Client: The target is CutA1, a divalent ion tolerance protein from Methanocella: MFSVVYIICRDMEEAGRIARALVEERLVACANCDVVRSVYRWGGRIEEDSEVSIVCKTTTDRVPEVVKRVKEMHSYELPCITWWSLDGGYQPYLDWVREETLPGHETKGR

The starting nanobody, numbered sequentially rather than by an antibody scheme, is: QVQLQESGGGLVQPGGSLRLSCAASGFTISKATMSWVRQAPGEGREWVSDILRGTDRTFYADSVKGRFTIARDNVKNTLYLLMDSLKSDDTAVYYCARNIAPHGSRKPHEYTHWGQGTQVTVSS

Co-folded model of the target and the binder:
């Protein structure tokens, strides 16, 4: 029913641009952006970088379109775009998430 | 099958200009984040500039800001580095590079595809 979508971006400018687009297009109800320390293995080495995470709340049926839209906007060729289902939540908040992810009266030209 | 081939290097006087080219094959350059990296004699490789896929945002090392411009021509599938106001410290072999890691790192050992390089020498 509801999902959290987790995205890693290069910096706050990219994260803010993607987050704003997702909210404006009603693909997610909200997005939280935080600076994170990334630690990963690549090329036989452990690397550390500063990146920015986006944590989004949306309905599960929107997730495929969120993934497509993020991939279009993202500067990484292999971006972290992962999601998980919510087992529950504060129901008035979840009701708000559903309400804000419904298409407007005039749907975008699909 | 990805190949990168740099050209346009040469000998130039201080204050001069050069345009480097990097012809790409085996992939569409507009869909990649591309970098210029240079290596001065006896030194490690130094990141110079990025152009990001999607938005074409550009980034520059502090040492070249205001003097160098990264660009690409999607019709020719070619990356460029326009270098103005060249200094002796800019003398290096210049490489174009592509990083396919799932992070936006600029560390040389994380680049997976390199060209052969083109020599730039700034000397009076």
């Amino acid at each position: 029913m509801f999902s959290v979508v987790y995205i890693i971006c290069r910096d706050m400018e990219e994260a803010g641009r993607i987050a704003r687009a997702l909210v404006e297009e009603r693909l997610v109800a909200c997005a939280n952006c935080d600076v994170v320390r990334s630690v990963y293995r690549w090329g036989g080495r452990i690397e550390e970088d500063s990146e920015v995470s986006i944590v989004c709340k949306t309905t599960t049926d929107r997730v495929p379109e969120v993934v497509k839209r993020v991939k279009e906007m993202h500067s990484y060729e292999l971006p972290c775009i992962t999601w998980w289902s919510l087992d529950g939540g504060y129901q008035p908040y979840l009701d708000w998430v559903r309400e804000e992810t419904l298409p407007g009266h005039e749907t975008k030209g699909r | 099958q990805v190949q990168l081939q740099e050209s346009g290097g040469g000998l130039v006087q201080p204050g001069g200009s050069l345009r480097l080219s990097c012809a790409a094959s085996g992939f569409t350059i507009s869909k990649a984040t591309m970098s210029w990296v240079r290596q001065a004699p006896g030194e490690g490789r130094e990141w110079v500039s990025d152009i990001l896929r999607g938005t074409d945002r550009t980034f520059y090392a502090d040492s070249v800001k205001g003097r160098f411009t990264i660009a690409r021509d999607n019709v020719k599938n070619t990356l460029y580095l326009l270098m103005d106001s060249l200094k002796s410290d800019d003398t290096a072999v210049y490489y174009c590079a592509r990083n396919i890691a799932p992070h936006g790192s600029r560390k040389p050992h994380e680049y997976t595809h390199w060209g052969q390089g083109t020599q730039v020498t700034v000397s009076s």

Consultant: Every structure here, and every gain, loss or tie in binding, is computed rather than measured.

Client: How would you tag the binder's Glu110Met mutant against the starting design: better, worse or tie?

Consultant: Better, by prediction. In CDR3, Glu110 lies against the target's Tyr40, Trp42 and Glu47, hydrogen-bonding to Tyr40 and, through its backbone, to Trp42. But its negative charge sits near the target's Glu47 and Asp49. Methionine keeps the packing without the charge, which probably outweighs losing those hydrogen bonds and another from binder Lys107. This mutant becomes the baseline on which further changes are made.

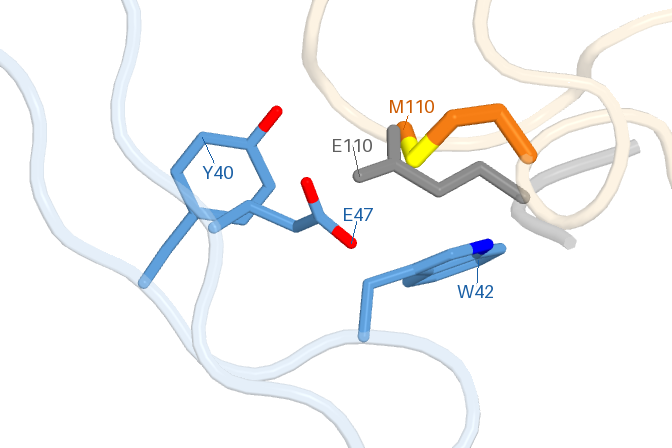
Glu110Met beside target Tyr40, Trp42 and Glu47, with the old side chain gray, the new one orange and target residues blue. In every panel, a dashed line is a polar contact in that particular model; the description keeps to bonds found in a majority of the models.

Client: Is Arg53Glu something I'd regret ordering?

Consultant: Probably; predicted binding gets far worse. Arg53, in CDR2, hydrogen-bonds to the target backbone at Lys71, His74 and Tyr76 and rests against Ser75 and Glu77. The mutant has no reliable placement on the target. Glutamate cannot donate hydrogen bonds to backbone carbonyls, and the target's Glu77 may repel it.

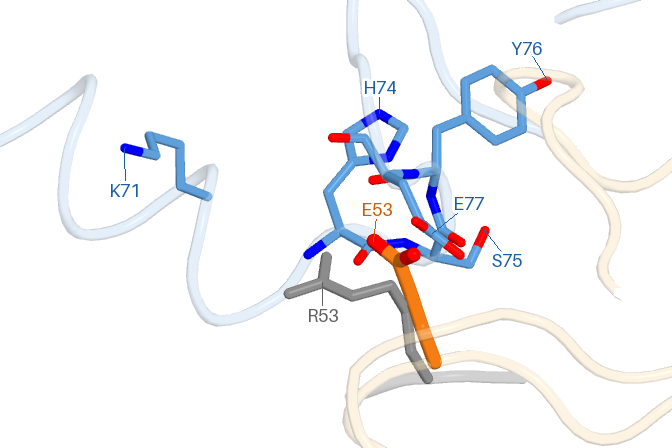
Arg53Glu laid onto the earlier design's pose, with target Lys71, His74, Ser75, Tyr76 and Glu77.

Client: Would Ile100Trp bind less well than the baseline?

Consultant: No, it is expected to bind about as well. Ile100, in CDR3, only grazes the target's Trp42, Glu77 and Leu78. Tryptophan settles against the last two, while binder Met110 loses its packing with target Glu47. The extra bulk brings no evident benefit, so isoleucine stays.

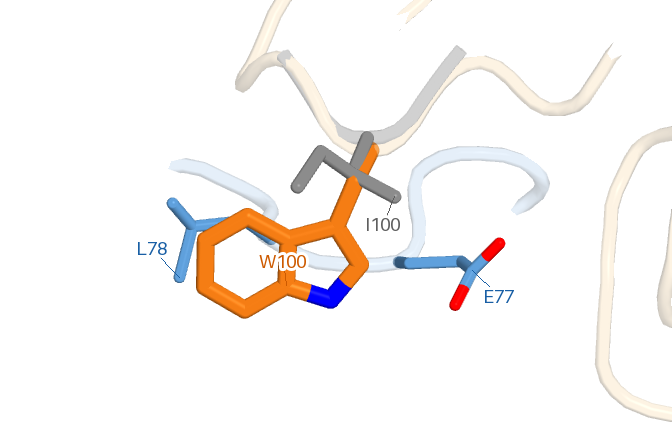
Ile100Trp with target Glu77 and Leu78.

Client: What's Leu52Thr likely to do to binding?

Consultant: Likely nothing, according to the prediction. Leu52, in CDR2, touches the target's Arg10 and Ser75, whereas threonine reaches only Ser75. Binder Asp50 gains a salt bridge to target Arg10, and binder Arg53 loses its hydrogen bond to target Tyr76. These shifts may cancel, and leucine stays.

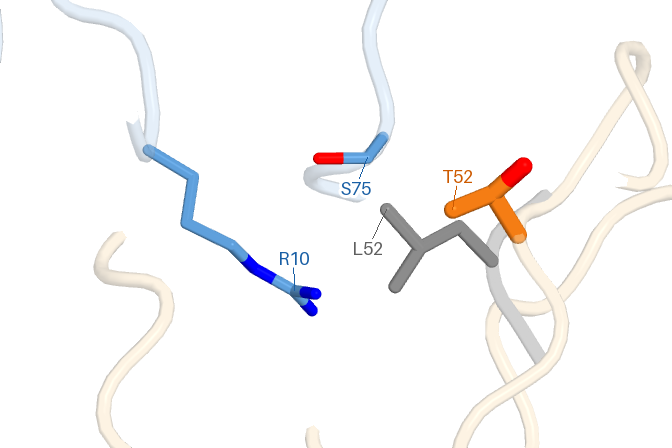
Leu52Thr with target Arg10 and Ser75.

Client: Does Ser105Gln retain, exceed or fall short of the baseline's binding?

Consultant: It falls short in the prediction. Ser105, in CDR3, hardly meets the target. The longer glutamine reaches the target's Arg10 and Tyr76, but neighbouring binder Gly104 loses its backbone hydrogen bond to that tyrosine. Disturbing the loop may cost more than is gained, even with new polar contacts from binder Asp50 and Lys107.

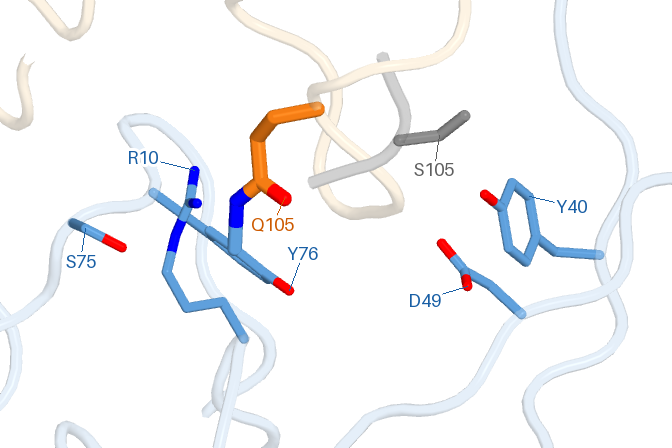
Ser105Gln with target Arg10, Tyr40, Asp49, Ser75 and Tyr76.

Client: Better, worse or tie for Ala101Leu?

Consultant: Worse, by a large computed margin. Ala101, in CDR3, sets its methyl group against the target's Trp42. The leucine mutant yields no trustworthy bound arrangement, so I can only infer that there is too little room for a larger side chain.

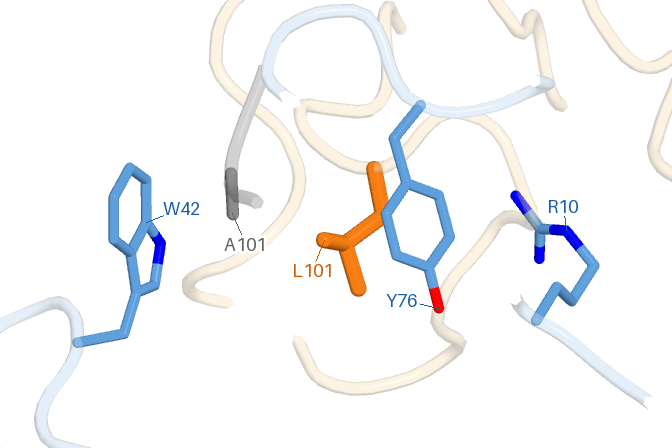
Ala101Leu laid onto the earlier design's pose, with target Arg10, Trp42 and Tyr76.

Client: Would I regret ordering Arg57Asn?

Consultant: Probably; modelled binding weakens. Arg57, in CDR2, forms salt bridges with the target's Asp11 and Glu13. Short, neutral asparagine loses both and merely brushes the target's Glu72 and Met73. New salt bridges from binder Asp50 and Lys107 apparently cannot compensate.

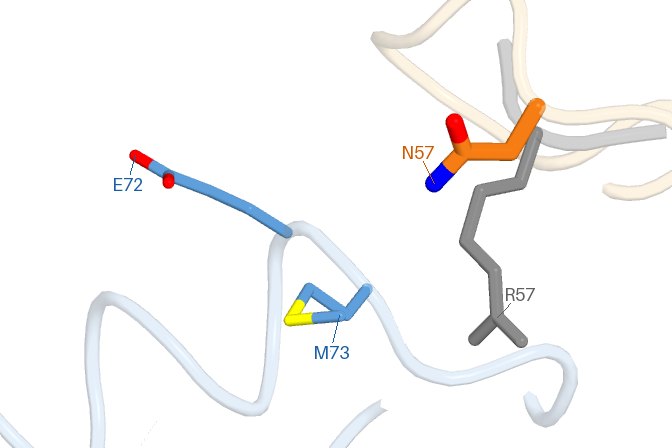
Arg57Asn with the old binder laid onto the new pose, beside target Glu72 and Met73.

Client: Would Met110Phe bind less well than the baseline?

Consultant: No, about as well, by prediction. Phenylalanine covers the same target residues as methionine: Tyr40, Trp42 and Glu47. Next door, binder His109 trades packing against target Glu47 for a backbone hydrogen bond to Trp42. Either nonpolar side chain seems to suit this patch, and methionine stays.

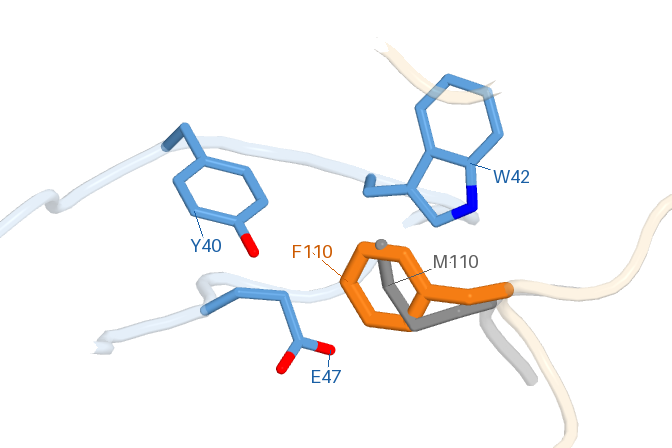
Met110Phe with target Tyr40, Trp42 and Glu47.

Client: What's Thr55Asp likely to do?

Consultant: Likely enhance binding, the prediction says. Thr55, in CDR2, already leans on Arg17 in a target helix. Aspartate keeps that contact and adds a salt bridge to it, which plausibly explains the gain even though binder Met110 loses its packing with target Glu47. Asp55 joins Met110 in the baseline.

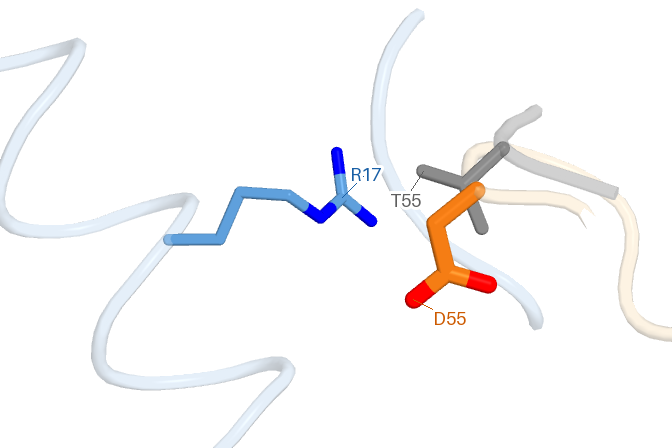
Thr55Asp with target Arg17.

Client: Does Gly54Trp match, exceed or fall short of that baseline?

Consultant: Its computed binding falls far short. Gly54, in CDR2, scarcely touches the target's Arg17 and Met73. Tryptophan gains packing against target Glu72 and Met73, but its neighbours suffer. Binder Asp55 stops packing against target Arg17, while binder Arg57 loses its salt bridge to target Asp11 and sits near the similarly charged Arg17. The bulk probably displaces a loop whose charges are well paired.

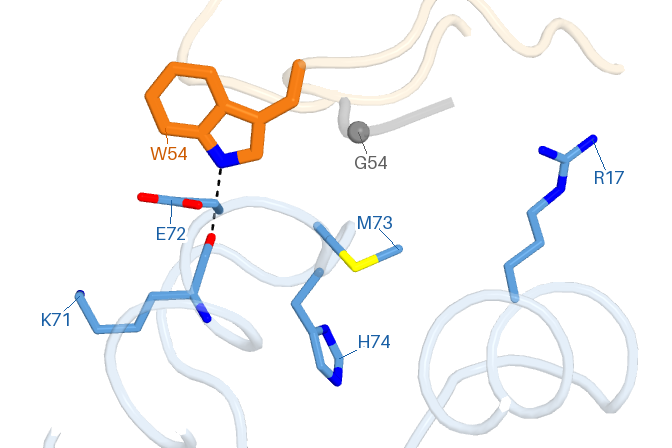
Gly54Trp with target Arg17, Lys71, Glu72, Met73 and His74.

Client: Which tag goes on Ala101Gly: better, worse or tie?

Consultant: Better, as modelled. Glycine gives up alanine's packing against target Trp42 and makes only glancing contacts. However, binder Ile100 now rests on target Glu77, and binder His109 gains a backbone hydrogen bond to Trp42. Removing the methyl may let CDR3 settle more comfortably, which also fits leucine's poor showing here. Gly101 enters the baseline.

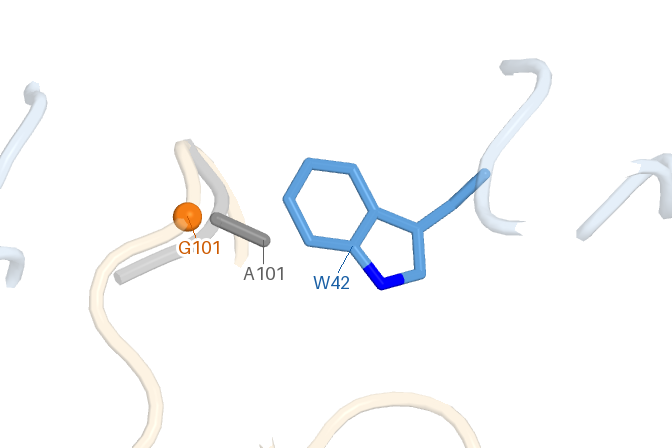
Ala101Gly with target Trp42.

Client: Is Thr33His an order I'd regret?

Consultant: Probably; binding is predicted to worsen. Thr33, in CDR1, hydrogen-bonds to the backbone of target Ser75. Histidine loses that bond and instead uses its own backbone to bond with target Glu77. Meanwhile, the backbone bond to target Trp42 passes from binder His109 to Met110. Threonine's short hydroxyl-bearing side chain seems the better fit.

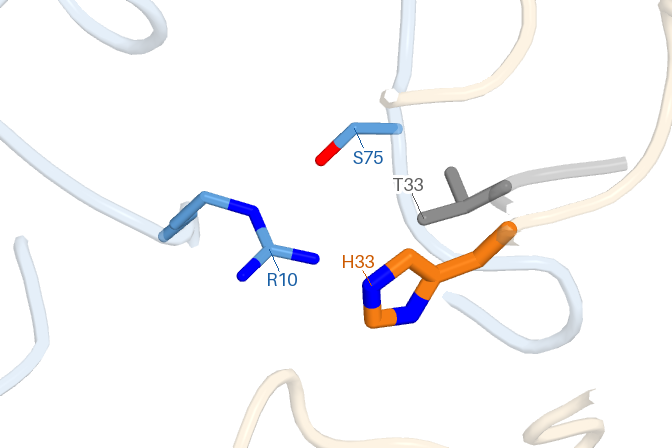
Thr33His with target Arg10 and Ser75.

Client: Would Met110Leu bind less well than the baseline?

Consultant: Yes, less well in the prediction. Methionine spans the target's Tyr40 and Trp42. Leucine contacts Trp42 and Glu47 and gains a backbone bond to Trp42, but misses Tyr40. Binder His109 also loses hydrogen bonds, and binder Thr112 comes off Trp42. Since methionine and phenylalanine both reach Tyr40, shape probably matters as well as hydrophobicity.

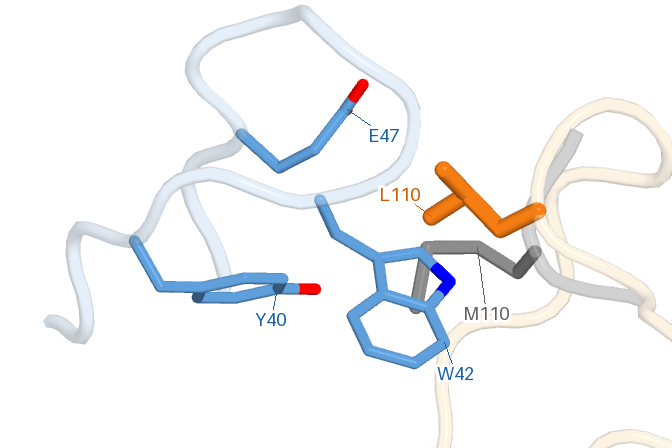
Met110Leu with target Tyr40, Trp42 and Glu47.

Client: What's Arg53Lys likely to do to binding?

Consultant: Likely nothing; the two are computed to be about level. In this baseline, arginine hydrogen-bonds to the target backbone at His74 and Tyr76, and lysine does so at Lys71 and His74. Together with the glutamate result, this suggests the site needs a long, positive hydrogen-bond donor. Arginine stays.

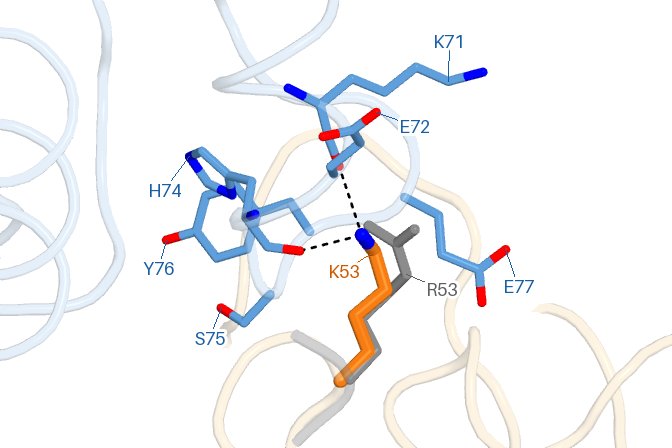
Arg53Lys with target Lys71, Glu72, His74, Ser75, Tyr76 and Glu77.

Client: Does Arg98Glu retain the baseline's binding, exceed it or fall short?

Consultant: It is predicted to fall far short. Arg98, in CDR3, forms a salt bridge with target Glu77, and the mutant cannot be positioned with any certainty. The likely cause is that reversing the charge turns attraction into repulsion.

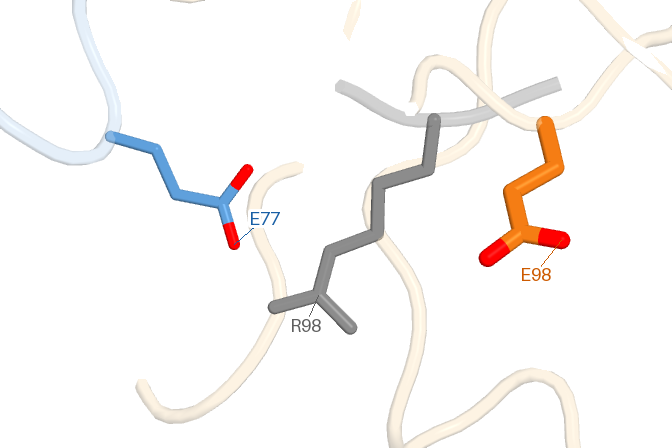
Arg98Glu laid onto the earlier design's pose, with target Glu77.

Client: Is His103Val better, worse or a tie?

Consultant: Far worse, by prediction. His103, in CDR3, lies against target Tyr40 and hydrogen-bonds to Glu51. Valine keeps the packing but cannot make the bond. Binder Gly104 also loses its backbone bonds to target Arg10 and Tyr76, and binder Thr112 leaves Trp42. Histidine may therefore anchor this stretch of the loop.

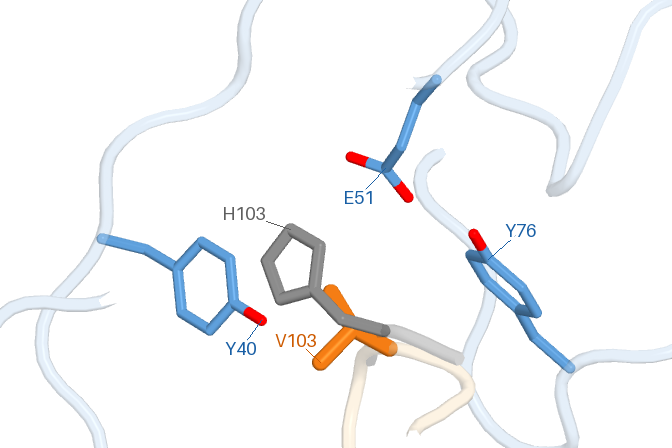
His103Val with target Tyr40, Glu51 and Tyr76.

Client: Would I regret His109Arg, binding-wise?

Consultant: Not really; expected binding is about unchanged. His109, in CDR3, hydrogen-bonds to the target's Arg45 and Glu47. Arginine keeps the backbone bond to target Trp42 and forms a salt bridge with Glu47, but brings positive charge near Arg45. Attraction and repulsion may balance, and histidine stays.

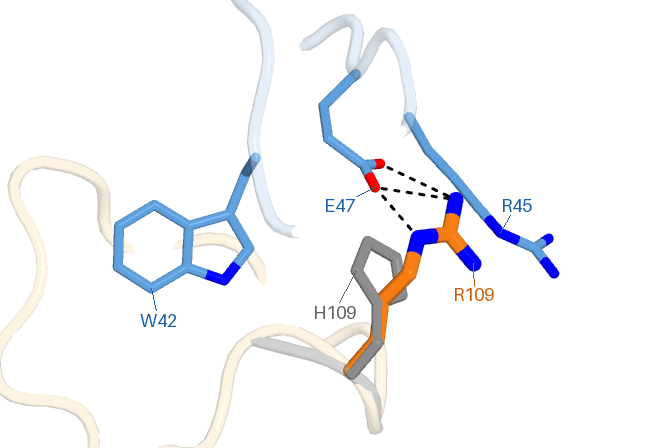
His109Arg with target Trp42, Arg45 and Glu47.

Client: Would Ala32His bind less well than the baseline?

Consultant: Yes, far less well as modelled. Ala32, in CDR1, only skims target Glu77, whereas histidine packs against it and adds a hydrogen bond. Binder Asp50 and Lys107 gain contacts too, and only binder Thr112's packing against target Trp42 is lost. The contacts do not explain so large a drop.

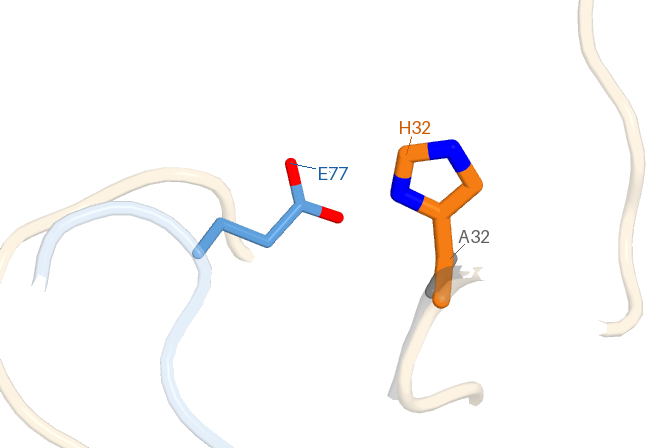
Ala32His with target Glu77.

Client: Which design comes out best overall?

Consultant: The one carrying Thr55Asp, Ala101Gly and Glu110Met. It is predicted to bind far better than the starting nanobody, and its interface is modelled with confidence. Its sequence is: QVQLQESGGGLVQPGGSLRLSCAASGFTISKATMSWVRQAPGEGREWVSDILRGDDRTFYADSVKGRFTIARDNVKNTLYLLMDSLKSDDTAVYYCARNIGPHGSRKPHMYTHWGQGTQVTVSS

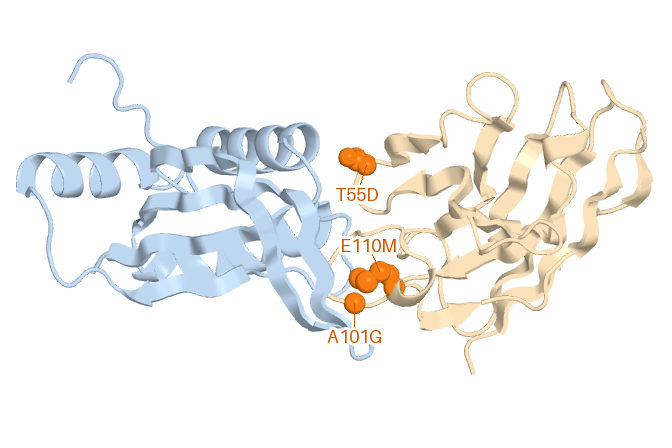
The whole final complex, with the target pale blue, the binder pale orange and the side chains that differ from the start as orange spheres.

Client: What does this target want from a binder?

Consultant: The predictions favor matched charges: binder Asp55 against target Arg17, binder Arg57 against target Asp11 and Glu13, and binder Arg98 against target Glu77. They also favor hydrogen-bond donors facing the target backbone from His74 to Tyr76, supplied by the binder's Thr33 and by arginine or lysine at 53.

On the target's strands, they favor binder His103 bonding to Glu51, and methionine or phenylalanine at binder position 110 covering both Tyr40 and Trp42. Glutamate and leucine each do worse than methionine there.

The binder's loops appear to need small residues at certain points: glycine at 54 and 101, alanine at 32 and serine at 105. Positions 52, 100 and 109 tolerate the changes tried without gaining from them. For predicted binding, avoid reversing the charge at 53 or 98, removing the polar side chains at 57 or 103, and enlarging the small residues, even when the added bulk makes new contacts.